Biochemist: The target is the bacterial Gp5/Type VI secretion system Vgr protein OB-fold domain-containing protein.

Target sequence: MSRDDQLFDLVDRVRDRFYGKYRGTVVDVDASTLRIKAKVPAVLGDQASGWCLPCVPYAGKDVGLFLVPDAGAAVWIEFEGGDVSQPIWAGCFWRSGELPADAAPKVRGLVTAAPHQLLFDDDADEVTLEDSGGGKVAFDSNGVTTSRGGKSVAVGDSNVSINDGALEVT

Starting minibinder: GKLEEKAEDIMEYIDESRTSGNFGKFVEEVAPLFKLAANQVYGLHPDDVKIVKANYSKWLDDPKFKKALYDLILTLLKMQEAENQ

Structural biologist: All structures and effects on binding here are computed, not measured.

Biochemist: What do Lys35Arg and Thr75Ser do in the binder?

Structural biologist: Predicted stability is about unchanged, so the starting design remains the parent, the best so far. In helix 2, position 35 trades a salt bridge with target Asp83 for contact with Ser85. In helix 4, position 75 trades packing against target Gln47 for hydrogen bonds to Asp46 and the Leu44 backbone. These exchanges may cancel.

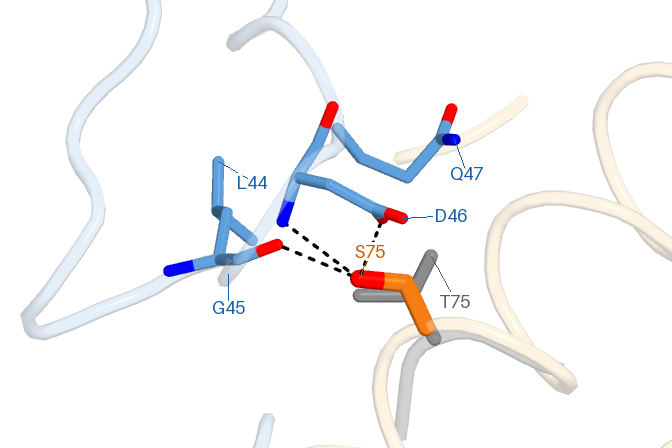
Thr75Ser, with the old side chain gray, the new one orange, and target Leu44, Gly45, Asp46 and Gln47 blue. Here and below, any dashes link polar atoms that lie close in one sampled model; the discussion ignores those that don't recur across predictions.

Biochemist: What about Asp47Arg with Ile73Leu?

Structural biologist: This mutant is predicted to stabilize the complex and becomes the parent. Loop residue 47 keeps its hydrogen bond to target Gln86 and adds a salt bridge to Glu80. A positive charge plausibly suits that acidic neighbor better, although Leu73, grazing target Leu7 and Leu10, could contribute.

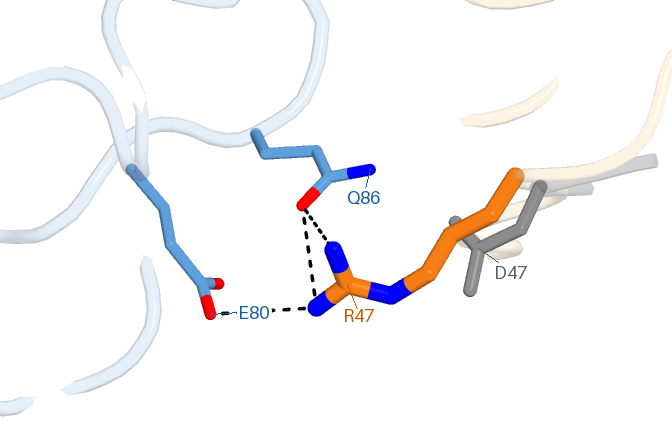
Asp47Arg beside target Glu80 and Gln86.

Biochemist: And Met79Tyr with Glu83Tyr?

Structural biologist: They are predicted to destabilize the complex, so neither is kept. In helix 4, Tyr79 gains hydrogen bonds to the target backbone at Pro41, Leu44 and Gly45, but Tyr83 loses the salt bridge to target Arg13 and finds no lasting partner. The lost charge pair may outweigh the new bonds.

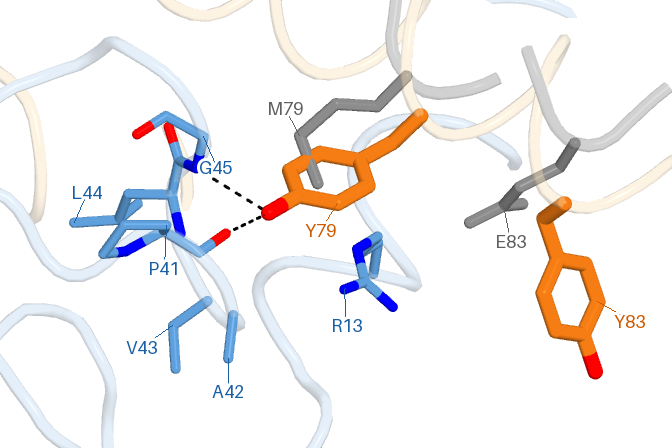
Met79Tyr and Glu83Tyr with target Arg13 and Pro41 through Gly45.

Biochemist: How do Val30Met and Leu76Met fare?

Structural biologist: The parent stays, as the pair is predicted to destabilize the complex. On the target's first helix, Met30 exchanges Phe8 for Val11, while Met76 keeps Leu10 and Val14 but loses Arg13. Flexible methionines may fit this surface less snugly than branched side chains.

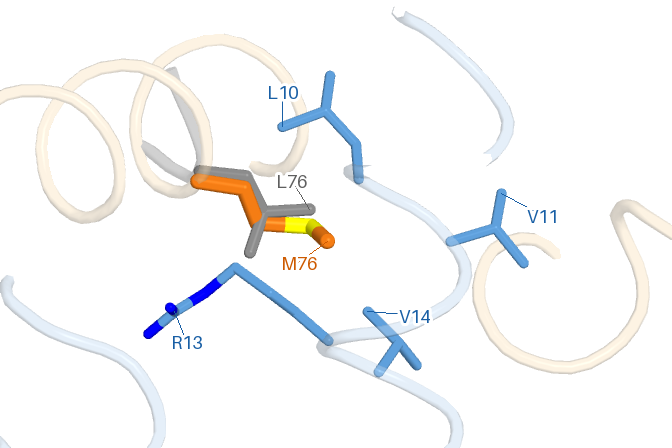
Leu76Met with target Leu10, Val11, Arg13 and Val14.

Biochemist: What happens with Tyr13Phe and Val30Gln?

Structural biologist: They are predicted to destabilize the complex greatly and are dropped. In helix 1, Phe13 retains its packing but lacks the hydroxyl that bonded to target Asp4. Gln30 puts a polar amide against target Leu7, and binder residues 26, 29 and 30 all lose their packing with target Phe8. Either substitution could be responsible.

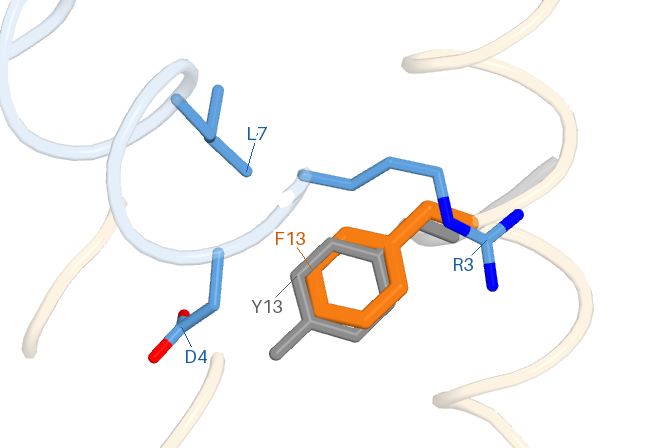
Tyr13Phe beside target Arg3, Asp4 and Leu7.

Biochemist: And Arg47Tyr with Val49Ala?

Structural biologist: The mutant is predicted to be roughly neutral, and the parent stands. Tyr47 only brushes target Glu80 and Gln86, and position 49 has no persistent target contact either way. Binder His45 gains a hydrogen bond to target Gln86, perhaps compensating, so the Arg47 salt bridge seems dispensable.

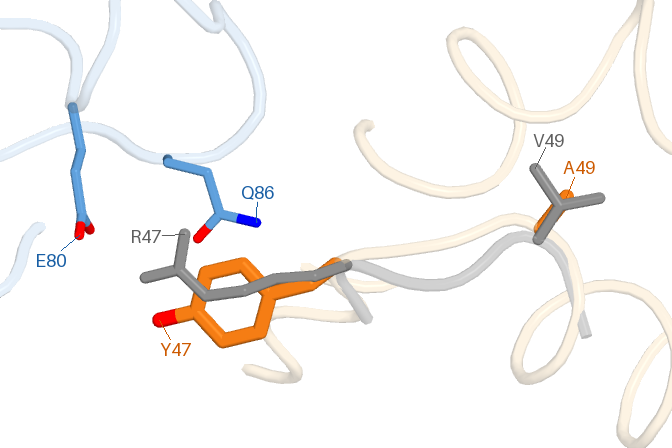
Arg47Tyr and Val49Ala with target Glu80 and Gln86.

Biochemist: What of Leu36Asn with His45Trp?

Structural biologist: These are predicted to destabilize the complex severely and are discarded. In the parent, Leu36 lies against target Val14, Val84 and Ser85, and His45 hydrogen-bonds to target Arg35. The mutant cannot be placed reliably, so I can only suggest that asparagine suits the valines poorly or that tryptophan crowds the loop.

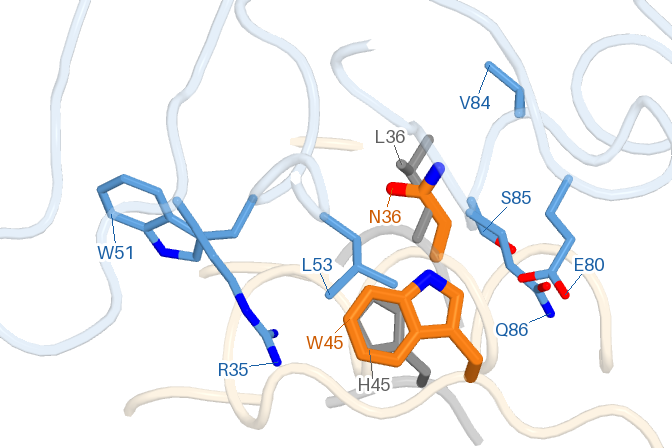
His45Trp and Leu36Asn with target Arg35, Trp51, Val84 and Ser85.

Biochemist: How about Glu29Gln and Leu76Ala?

Structural biologist: The prediction is that they strongly destabilize the complex, leaving the parent in place. Gln29 preserves the contacts with target Phe8 and Arg15. Ala76, however, scarcely reaches target Leu10 and Arg13 and loses Val14, making lost hydrophobic packing the likelier cause.

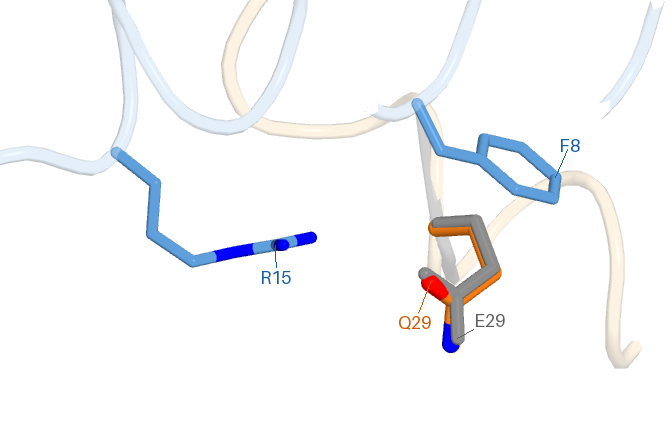
Glu29Gln beside target Phe8 and Arg15.

Biochemist: What do His45Gln and Pro46Ile do?

Structural biologist: Together they are predicted to stabilize the complex, and both carry forward. Position 45 gives up its hydrogen bond to target Arg35 and rests against Leu53. Position 46, previously without a steady contact, bonds through its backbone to target Gln86. Replacing proline frees a backbone amide and may let the loop settle closer.

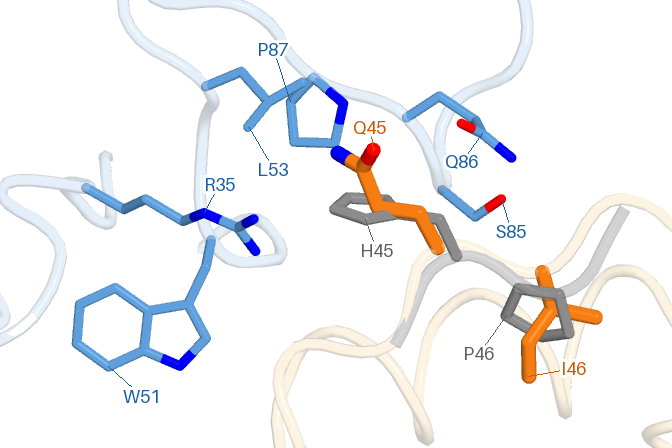
His45Gln and Pro46Ile with target Arg35, Leu53 and Gln86.

Biochemist: And Gln45Leu with Leu73Val?

Structural biologist: This pair is predicted to destabilize the complex greatly and is set aside. The parent's Gln45 meets target Leu53, and its Leu73 skims target Leu7 and Leu10. The mutant's binding geometry is too uncertain to say whether the less polar loop or the shorter helix 4 side chain matters more.

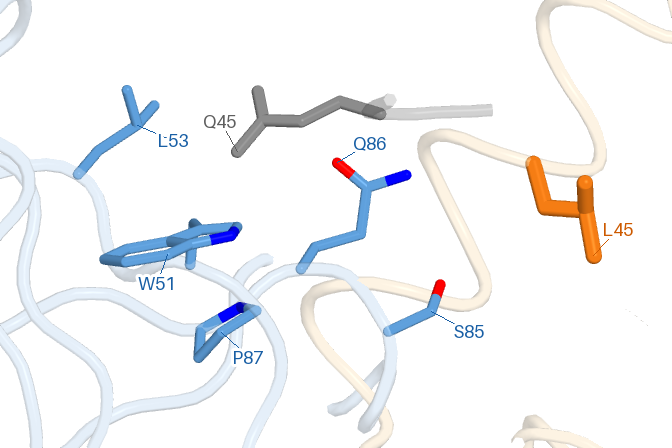
Gln45Leu, overlaid on the parent's pose, with target Trp51, Leu53 and Gln86.

Biochemist: What if Leu73Val comes with Pro32Trp?

Structural biologist: That is also predicted to destabilize the complex sharply, so the parent holds. In helix 2, Trp32 keeps target Arg15 but exchanges Val11 for Val14 and Asp83. Binder residues 10 and 73 both lose target Leu7. Tryptophan may be too bulky, but Leu73Val, shared with the previous mutant, is also suspect.

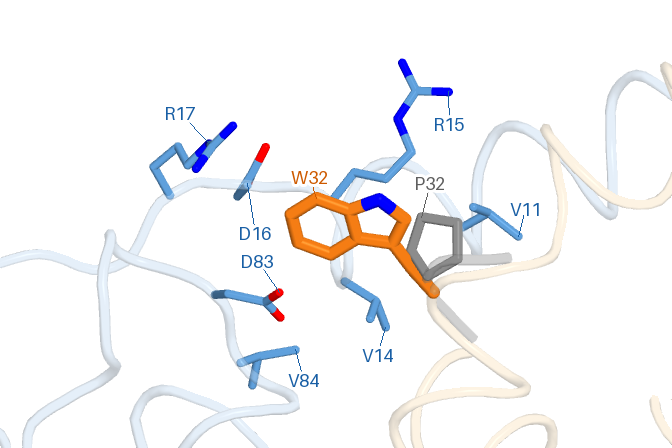
Pro32Trp with target Val11, Val14, Arg15 and Asp83.

Biochemist: How do Asp15Glu and Leu72Phe fare?

Structural biologist: They are predicted to stabilize the complex, giving a new parent. In helix 4, Phe72 packs against target Gln47, which leucine hardly reached. Binder Gln40 gains contacts with target Gly50 and Trp51, and binder Met79 with target Val43. The larger ring may seat this region better. Glu15 makes no steady target contact but could favor helix formation.

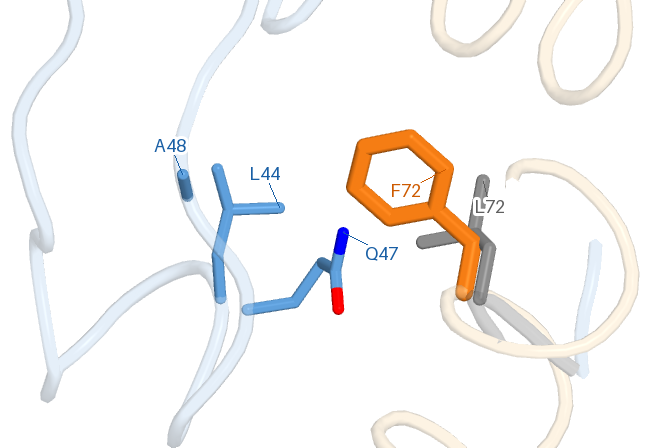
Leu72Phe beside target Leu44, Gln47 and Ala48.

Biochemist: What about Asp9Ser with Leu36Ile?

Structural biologist: The mutant is predicted to destabilize the complex strongly and is dropped. Position 9 only grazes target Arg3 either way. Ile36 keeps target Val84 and Ser85 and adds Val14, but the contacts just gained by binder Gln40 and Met79 disappear. Isoleucine branches nearer the backbone, which may shift helix 2.

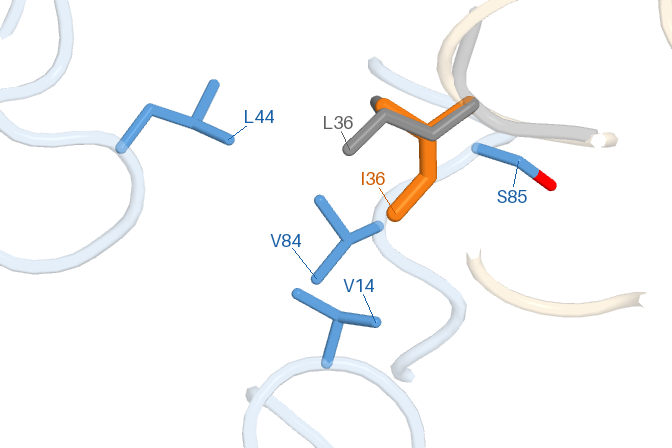
Leu36Ile with target Val14, Leu44, Val84 and Ser85.

Biochemist: And Leu36Ile with Thr75Ser?

Structural biologist: These are predicted to destabilize the complex, and the parent remains. Ile36 again adds target Val14, and Ser75 adds a hydrogen bond to the target's Asp46 backbone. Yet binder Tyr13, Val30 and Gln40 lose interactions with target Asp4, Phe8 and Gly50, respectively. Local gains seem to cost fit elsewhere.

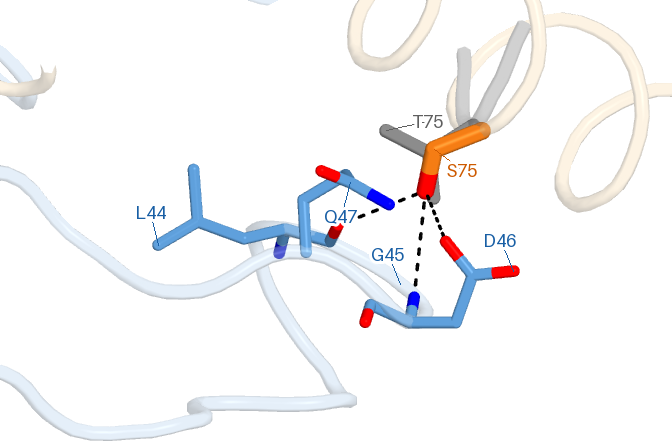
Thr75Ser beside target Leu44 through Gln47.

Biochemist: What does Leu36Ile do alongside Asp71Asn?

Structural biologist: The pair is predicted to destabilize the complex greatly and is not kept. Asn71 nearly loses the contact aspartate made with target Gln47. Ile36 reaches target Val14 while binder Gln40 and Met79 again lose contacts. Leu36Ile never appears alone, but its recurrence suggests that leucine's shape matters.

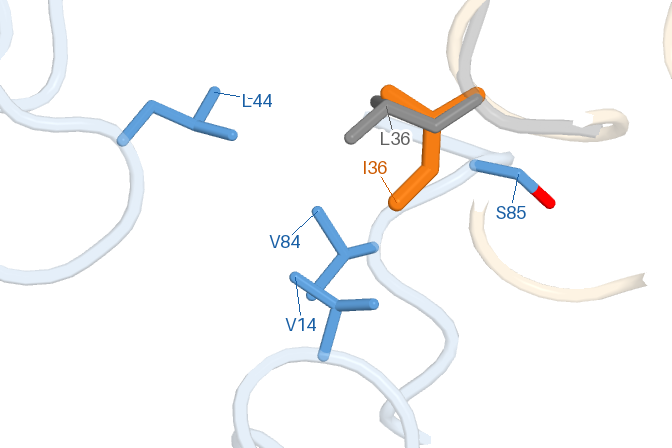
Leu36Ile among target Val14, Leu44, Val84 and Ser85.

Biochemist: Which design is best overall?

Structural biologist: The one carrying Asp15Glu, His45Gln, Pro46Ile, Asp47Arg, Leu72Phe and Ile73Leu. It is predicted to form a far more stable complex than the starting design, with a confidently modelled interface.

Its sequence: GKLEEKAEDIMEYIEESRTSGNFGKFVEEVAPLFKLAANQVYGLQIRDVKIVKANYSKWLDDPKFKKALYDFLLTLLKMQEAENQ

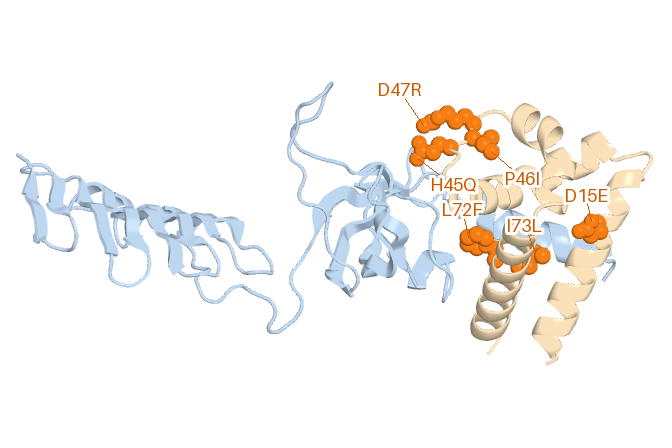
The final complex, with the target pale blue, the binder pale orange and the substituted side chains as orange spheres.

Biochemist: So what does this target want from a binder?

Structural biologist: The predictions favor hydrophobic cover for the target's Leu7, Phe8, Leu10, Val11 and Val14, supplied by binder residues including Tyr13, Phe26, Val30, Pro32 and Leu76, with binder Leu36 against target Val84. They also favor a binder loop with Gln45 and Ile46 meeting target Leu53 and Gln86, and an aromatic ring at 72 against target Gln47. Binder Glu16, Lys35, Lys78 and Glu83 complement target Arg3, Asp83, Asp46 and Arg13, while Arg47 appears replaceable.

Because the substitutions come in pairs, individual effects remain inferences. Still, the predictions argue against polar residues at binder positions 30 and 36, methionine at 30, isoleucine at 36, tryptophan at 32, valine at 73, alanine or methionine at 76, and paired tyrosines at 79 and 83.